The target is trans-aconitate 2-methyltransferase from Actinomycetota.

Target sequence: MRCLDETGVMAMELLEWDARAYDALPLPHKRWGPATVGRLALTGSETVLDLGCGTGRDAEQLLERLPNGRVVAVDGSQQMLDRLTGRLADHLDRVDVVRTDLRDPLPLDEPVDAVVSVATLHWIPDHARLFENVASVLRPGGQFVAEAGGFGNVTAIRAALTAIGADDGAGIWNFAGVEETRTRLRAAGFREIQVGLVPDPARLEAGEQFEAFLATVVLAAHLRDLPSAERRPFVHAVVERLPEPVVDYVRLRISAVR

Starting minibinder: MSEDEKIEKILRKVAEKLKKEGVSEEESEKVLKRVRKILERLKKRGLLLGHKGRIYYPDDGKWSNFVNLKILNVKLSDGKEIDVDVR

A model of the two together, with the target as the first chain:
């Protein structure tokens, strides 16, 4: 299965788009992961937890920076973790694989030196509880660094969804703002809190590339609930209400210390 | 199955997948050499037939100390990645 992290199951069954065209997509998560991992202050012997590790792209980068350290790779999806173990095969002696619901407390025996999370928090409804869970597994002075979709993320696409009478994603995504995030981090016991929103729009080629991106990356959950014959017309209807072939991403960036 | 038999089985599955993906014979030979080195390293470390790891099963409240290699990620020289089911 070569489908995307959050849409892998649906993309194989539901979509008509050519896998080769999909492989050519300019996927912005390829830059978000390295940028976020790059914000960690690492010396090379740390234990770092990857919260929402997916197929292990960021965990692989972490292992390169941790020649004498370890990664705790946490995700709720067995399918993602199966791919992760194959990606990290050469390094598995330095990896703990943890399958758990990210809404629940993390089942660790010992604290970690840092936590990183990429493109995960917007799937979690209760950030206050999540931050408490993260704080509980960090050593004192440990660093938490994260990025995800934040307030204002994909606003044009959500407006288009509303205009065609579709779910605008409010029940799917949690795009948090700066002040509520800062407040929740402080309440969880973090200090040295830096939170910001960073626009990072993705421009695509109009036509099939843009439609493929929307169908597989943005609208997968919407399309899953539709009969096969209705999926392409649904994506077309969304595209018609967008003035440009742009996904208006806004990223919430977090840095804090326990 | 012996560890050497497991290595050869995995290599055949990788070779079949590379052929289906249209990878040249020259590139396929380079990839298979790299994969063999990884598998021999895993064998040497006692990790080939199973991986030491912990998976938490929330319904049971239990940890498993065993992780199987199921999907092998193979990187081509142009940066393309191919996932191979090696179960």
């Amino acid at each position: 299965m070569r489908c995307l992290d959050e849409t892998g199951v649906m993309a194989m069954e539901l979509l008509e788009w050519d896998a080769r065209a999909y492989d050519a997509l300019p996927l912005p998560h390829k830059r978000w992961g390295p940028a976020t991992v790059g914000r960690l202050a690492l010396t090379g012997s740390e234990t770092v937890l990857d919260l929402g590790c997916g197929t292990g792209r960021d965990a692989e980068q972490l292992l390169e920076r941790l020649p004498n350290g370890r990664v705790v790779a946490v995700d709720g999806s067995q399918q993602m973790l199966d791919r992760l173990t194959g990606r990290l095969a050469d390094h598995l002696d330095r990896v703990d694989v943890v399958r758990t619901d990210l809404r629940d407390p993390l089942p660790l025996d010992e604290p970690v030196d840092a936590v990183v999370s990429v493109a995960t928090l917007h799937w979690i409804p209760d950030h206050a509880r999540l931050f408490e869970n993260v704080a509980s597994v960090l050593r004192p002075g440990g660093q938490f660094v994260a990025e995800a979709g934040g307030f204002g993320n994909v606003t044009a696409i959500r407006a288009a969804l509303t205009a065609i009478g579709a779910d605008d994603g409010a029940g799917i995504w949690n795009f948090a703002g700066v002040e509520e995030t800062r407040t929740r981090l402080r309440a969880a016991g973090f200090r040295e809190i830096q939170v910001g929103l960073v626009p990072d729009p993705a421009r695509l080629e109009a036509g099939e590339q843009f439609e493929a991106f929307l169908a597989t990356v943005v609208l997968a959950a919407h399309l899953r609930d539709l009969p096969s014959a209705e999926r392409r017309p649904f994506v077309h209807a969304v595209v018609e209400r967008l003035p440009e072939p742009v996904v208006d991403y806004v990223r919430l960036r977090i840095s804090a210390v326990r | 199955m012996s560890e050497d038999e497991k290595i050869e089985k995995i290599l055949r599955k990788v070779a079949e997948k590379l052929k289906k993906e249209g990878v040249s014979e020259e590139e396929s030979e380079k990839v298979l050499k790299r994969v063999r080195k990884i598998l021999e390293r895993l064998k040497k470390r006692g990790l080939l037939l199973g991986h030491k790891g912990r998976i938490y099963y929330p319904d049971d409240g239990k940890w498993s100390n065993f992780v199987n290699l199921k999907i092998l990620n193979v990187k081509l020289s142009d940066g393309k990645e191919i996932d191979v089911d090696v179960r």

Nothing here is measured at the bench: the structures and the effect of each change are all computed predictions.

The first mutant carries I38→N, I55→Q, I71→Y and K75→L. In the starting binder, I38 rests against target D90, and I55 meets target V97 through both its side chain and a backbone hydrogen bond. I71 lies on target D82 and R83 and bonds to the backbone of G86, while K75 forms a salt bridge with target E60 but sits near the like charge of R87. Predicted affinity decreases, and the starting design remains the current lead. The mutant cannot be placed reliably on the target, so its contacts are unknown. Giving up three isoleucines at the interface plausibly costs packing, but no single substitution can be blamed.

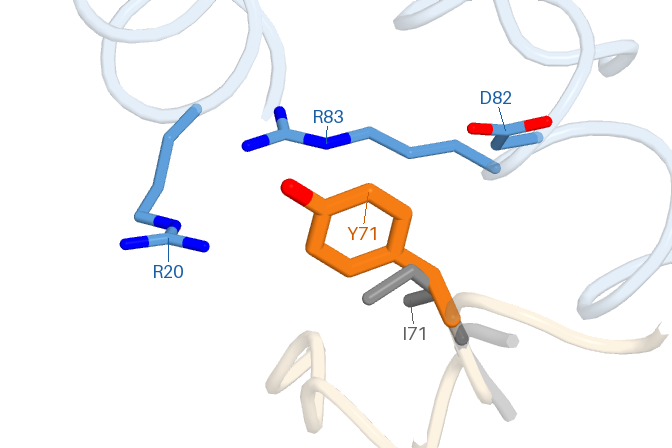
I71→Y near target R20, D82 and R83, with the old side chain in gray, the new one in orange and target residues in blue. Dashes in these pictures mark polar contacts in a single prediction; a bond that most other predictions lack is treated as absent in the text.

Next come L69→Y and N73→Y. Binder L69, in a loop, only grazes target T85, G86 and A89, and N73, on strand 3, leans on target R87. The pair decreases predicted affinity and is dropped. Again there is no dependable pose to inspect. One or both rings may be too bulky to fit against this target helix.

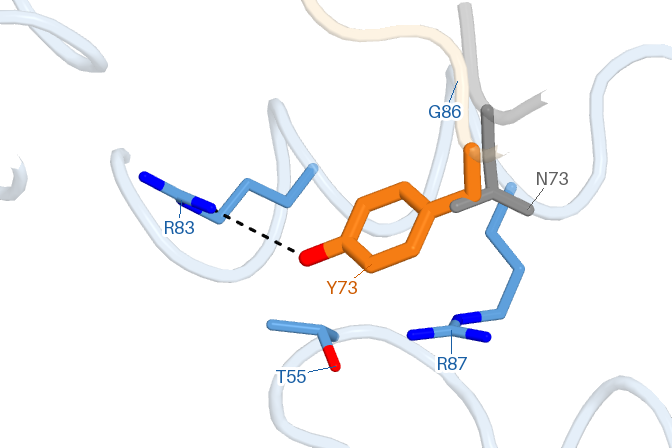
N73→Y beside target T55, R83, G86 and R87.

E29→K, in binder helix 2, is paired with G53→S, in the loop before strand 1. Neither original residue has a lasting contact with the target. Predicted affinity increases, and this mutant becomes the current lead. K29 still makes no steady contact, but S53 hydrogen-bonds to the backbone of target V95. Elsewhere, binder R45 gains a hydrogen bond to the backbone of target D90, and binder I71 loses its bond to target G86. The serine is the likelier contributor, since it offers a hydroxyl where glycine has no side chain, though it is not tested alone.

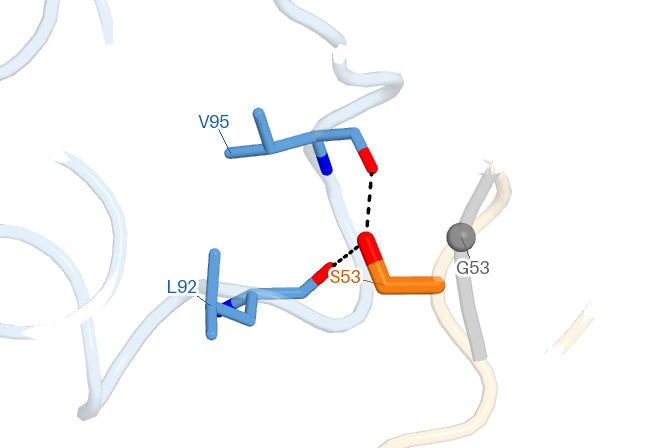
G53→S with target L92 and V95.

The next mutant combines I38→M and L42→M in helix 2, H51→E in a loop and N73→M on strand 3. In the current lead, I38 has no steady partner, L42 touches target A89, H51 touches target L92, and N73 lies against target R87. There is a large increase in predicted affinity, and all four substitutions are carried forward.

M38 now reaches target D90, M42 spans target A89 and D90, and M73 keeps the contact with target R87. E51 makes no lasting contact. The binder also loses the hydrogen bond from S53 and the salt bridge from K75, and its R54 comes close to the like charge of target R70. Methionine is long and unbranched, so it may mould to this surface well enough to outweigh those costs, but the credit cannot be divided among the four changes.

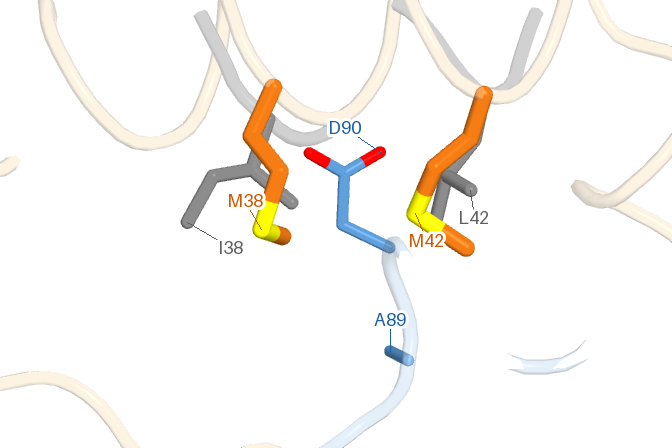
L42→M and I38→M with target A89 and D90.

V31→A trims a residue of binder helix 2 that has no regular contact with the target. Predicted affinity is essentially unchanged, and the current lead keeps its valine. The alanine does not engage the target either, and the fold apparently tolerates the smaller side chain.

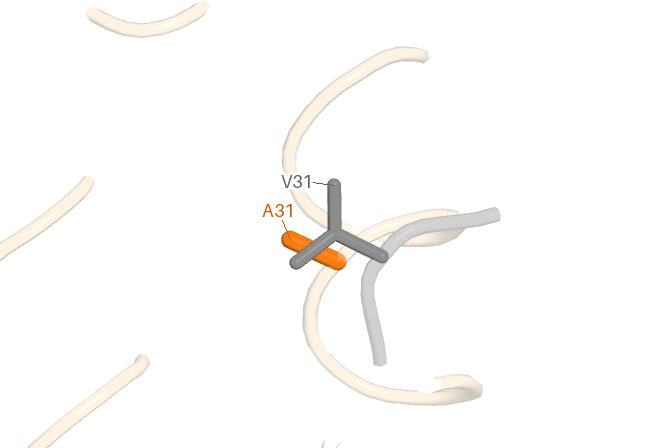
V31→A, with no target residue near enough to be drawn.

M38→N puts a short polar side chain in place of the methionine lying on target D90. Here predicted affinity decreases, so M38 stays. N38 has no steady contact, and binder R45 loses its salt bridge to target D90. This single substitution suggests that methionine's reach matters, both for its own packing and perhaps for holding the nearby charge pair in position.

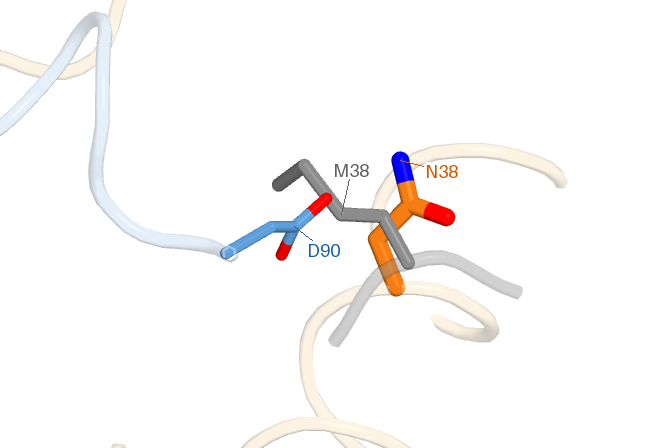
M38→N next to target D90.

On binder strand 1, I55→L moves the branch point of the side chain that sits against target V97. Predicted affinity holds about level, and isoleucine is retained. Leucine makes the same contact, so the exact shape of this aliphatic group seems to matter little.

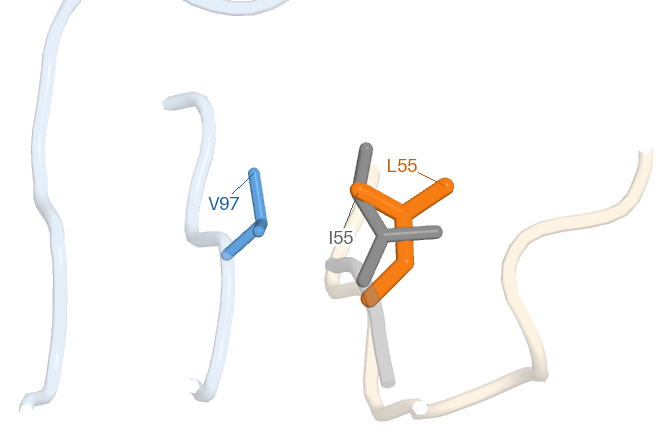
I55→L against target V97.

P58→E and K70→Y alter two binder loops. P58 rests on target R99, while K70 lies along target D82 and forms a salt bridge with it. Together they decrease predicted affinity, and neither is kept.

E58 actually makes several new contacts: hydrogen bonds to the backbones of target R99 and D101, and both a hydrogen bond and packing with target T100. Binder D59 also pairs with target R99. Against that, E58 sits near the negative charge of target D104, Y70 only brushes target D82, and binder M42 slips off target D90. The lost salt bridge, the repulsion or the loss of proline's rigidity could each offset the gains. New hydrogen bonds on an exposed surface often earn little, because they replace bonds to water.

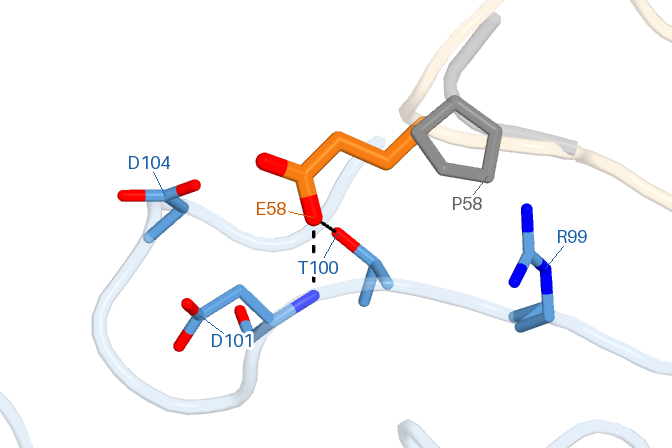
P58→E among target R99, T100, D101 and D104.

Another mutant joins R54→L, Y56→V and Y57→Q on strand 1 with the loop substitution L69→Y. R54, though near target R70, forms a salt bridge with target D96 and a backbone hydrogen bond with V97. Y56 pairs its backbone with target V97 and R99 and lays its ring on V98 and P107. Y57 touches target R99, and L69 skims target T85, G86 and A89. Predicted affinity decreases sharply, leaving the current lead in place. No trustworthy pose emerges. A reasonable guess is that losing the charge pair and the aromatic packing undermines the pairing of binder and target strands, although Y69 may also contribute.

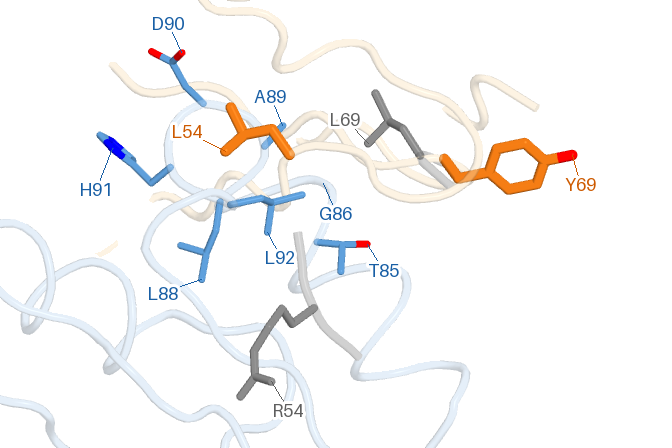
R54→L and L69→Y, with the mutant laid onto the current lead's pose and target residues including T85, G86, A89, D90 and L92.

R45→Q is tried with V67→A. From helix 2, R45 forms salt bridges with target D90 and D93 and hydrogen-bonds to the D90 backbone, while V67, in a loop, sits on target T85. The result is a decrease in predicted affinity, and the mutant is set aside. Q45 hardly reaches target D90, and A67 has no stable contact. Binder L47 and F66 settle onto target L92 and T85, respectively, evidently without making up the difference. Removing a positive charge between two aspartates is a likely cost, but the shortened valine could matter too.

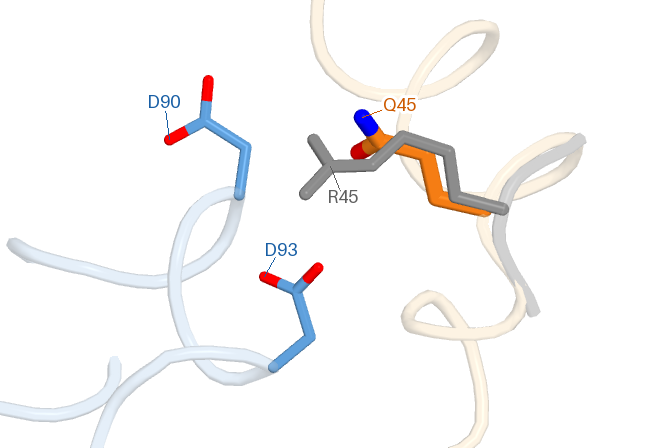
R45→Q with target D90 and D93.

N68→P changes a binder loop residue that has no steady target partner. Predicted affinity increases, and the proline joins the current lead. P68 makes only glancing contact with target T85. Binder R54 no longer sits close to target R70, and binder Y57 loses its contact with target R99. These contacts do not clearly explain the gain. Proline restricts the backbone, so it may hold the loop carrying V67 and K70 in a shape suited to the target.

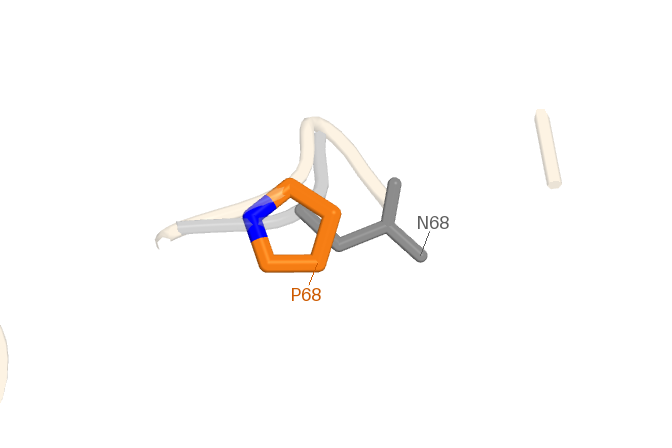
N68→P, with no target residue close enough to be shown.

S53→Y, Y56→V, P68→T and L69→S are made together. S53 now rests on target L92, and Y56 bonds to the backbone of target V97 and R99 while covering V98 and P107. P68 and L69 lightly touch the target helix around T85. A large decrease in predicted affinity follows, and none is adopted. With no reliable placement of the binder, the cause is uncertain: tyrosine may crowd position 53, and the loop gives up its proline. Both mutants containing Y56→V fare very poorly, which casts suspicion on it without isolating it.

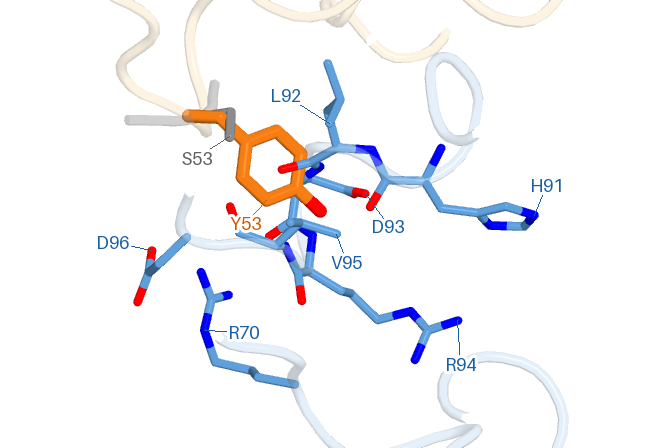
S53→Y, with the mutant laid onto the current lead's pose, near target R70 and H91 through D96.

The next set is M38→K, I71→P, M73→N and S77→A. M38 lies on target D90, I71 on target D82 and R83, and M73 on target R87, while the loop residue S77 has no lasting contact. Predicted affinity decreases steeply, and the current lead stands.

K38 still touches target D90 and adds a hydrogen bond to the backbone of G86. P71 keeps only target R83, N73 stays on target R87, and A77 remains unengaged. Binder L47 picks up target L92, but binder R45 loses its salt bridge to target D90, and binder R54 again approaches target R70. Proline lacks a backbone NH and may distort strand 3, and the two missing methionines may add to the damage.

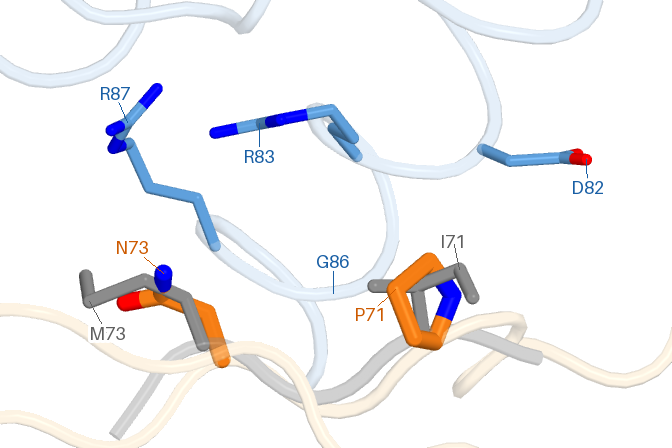
I71→P and M73→N with target D82, R83, G86 and R87.

I55→N replaces the strand 1 isoleucine on target V97 with a polar residue of similar size. This one change greatly decreases predicted affinity and is not kept. N55 still touches target V97, and binder W63 even gains a hydrogen bond to the backbone of target P107, so the contacts alone do not account for the result. Since leucine is tolerated here, the position probably needs a nonpolar side chain: an amide pressed against valine sheds water without finding a bonding partner.

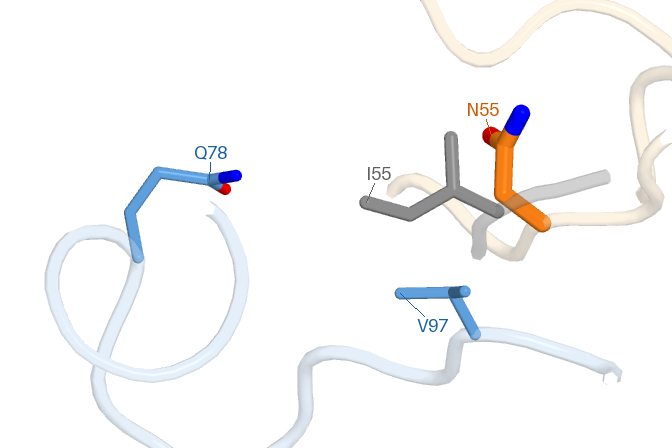
I55→N with target Q78 and V97.

L47→G is combined with E81→S. L47, in the loop after helix 2, lies across target D90 and D93, and E81, on strand 4, forms salt bridges with target R57 and R87. Predicted affinity decreases by a wide margin, and both original residues stay. Neither G47 nor S81 holds a contact. Binder M42 leaves target D90 and binder I71 leaves target D82 and R83, while binder M38 and K52 come to touch target A89 and D93, respectively. Such scattered changes suggest that the binder shifts when these two anchors go, though their separate shares are unknown.

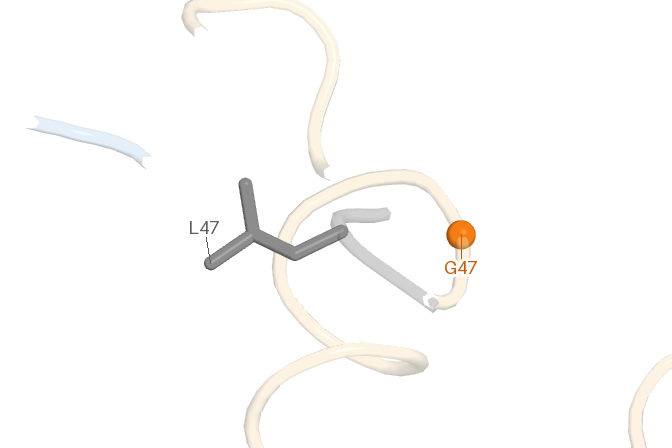
L47→G, with the earlier binder laid onto the mutant's pose and no target residue near enough to be drawn.

The best design overall is the lead established by N68→P, which also carries E29→K, I38→M, L42→M, H51→E, G53→S and N73→M. Its predicted affinity is far above that of the start, and its interface is modelled with confidence.

Final sequence: MSEDEKIEKILRKVAEKLKKEGVSEEESKKVLKRVRKMLERMKKRGLLLGEKSRIYYPDDGKWSNFVPLKILMVKLSDGKEIDVDVR

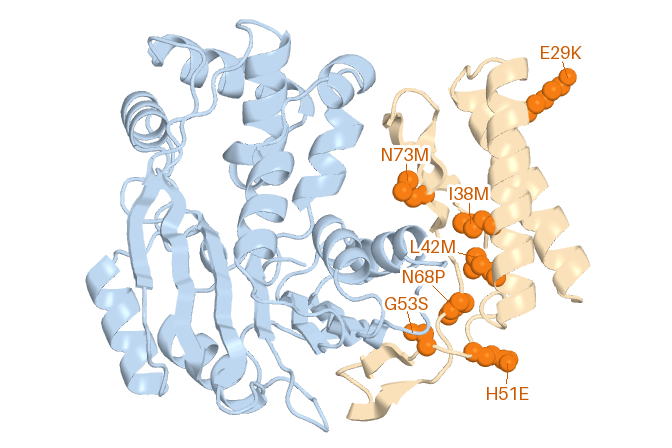
The whole final complex, with the target in pale blue, the binder in pale orange and side chains that differ from the start as orange spheres.

The predictions favor a binder that pairs a strand with target D96 through R99. That strand presents a positive residue at 54 for target D96, isoleucine or leucine at 55 for target V97, and an aromatic ring at 56 for target V98 and P107, with binder W63 packing alongside. Around target A89, D90 and D93, they favor long, flexible nonpolar side chains at binder 38 and 42, arginine at 45 and leucine at 47. Along target D82 through R87, the preferred design packs with V67, I71 and M73 and matches the charges, setting K70 against target D82, D83 against target R83, and E81 against target R57 and R87. Proline at binder 68 and a small serine at 53 complete the arrangement.

The evidence is cleanest for binder positions 38, 55 and 68, where single substitutions shift predicted affinity; the rest depends on combined changes or modelled contacts alone. The predictions argue against short polar residues at 38 and 55. More tentatively, they disfavor tyrosine at 53, 69 or 73, proline within strand 3, shrinking L47 or Y56, and neutralizing the charges at 45, 70 or 81.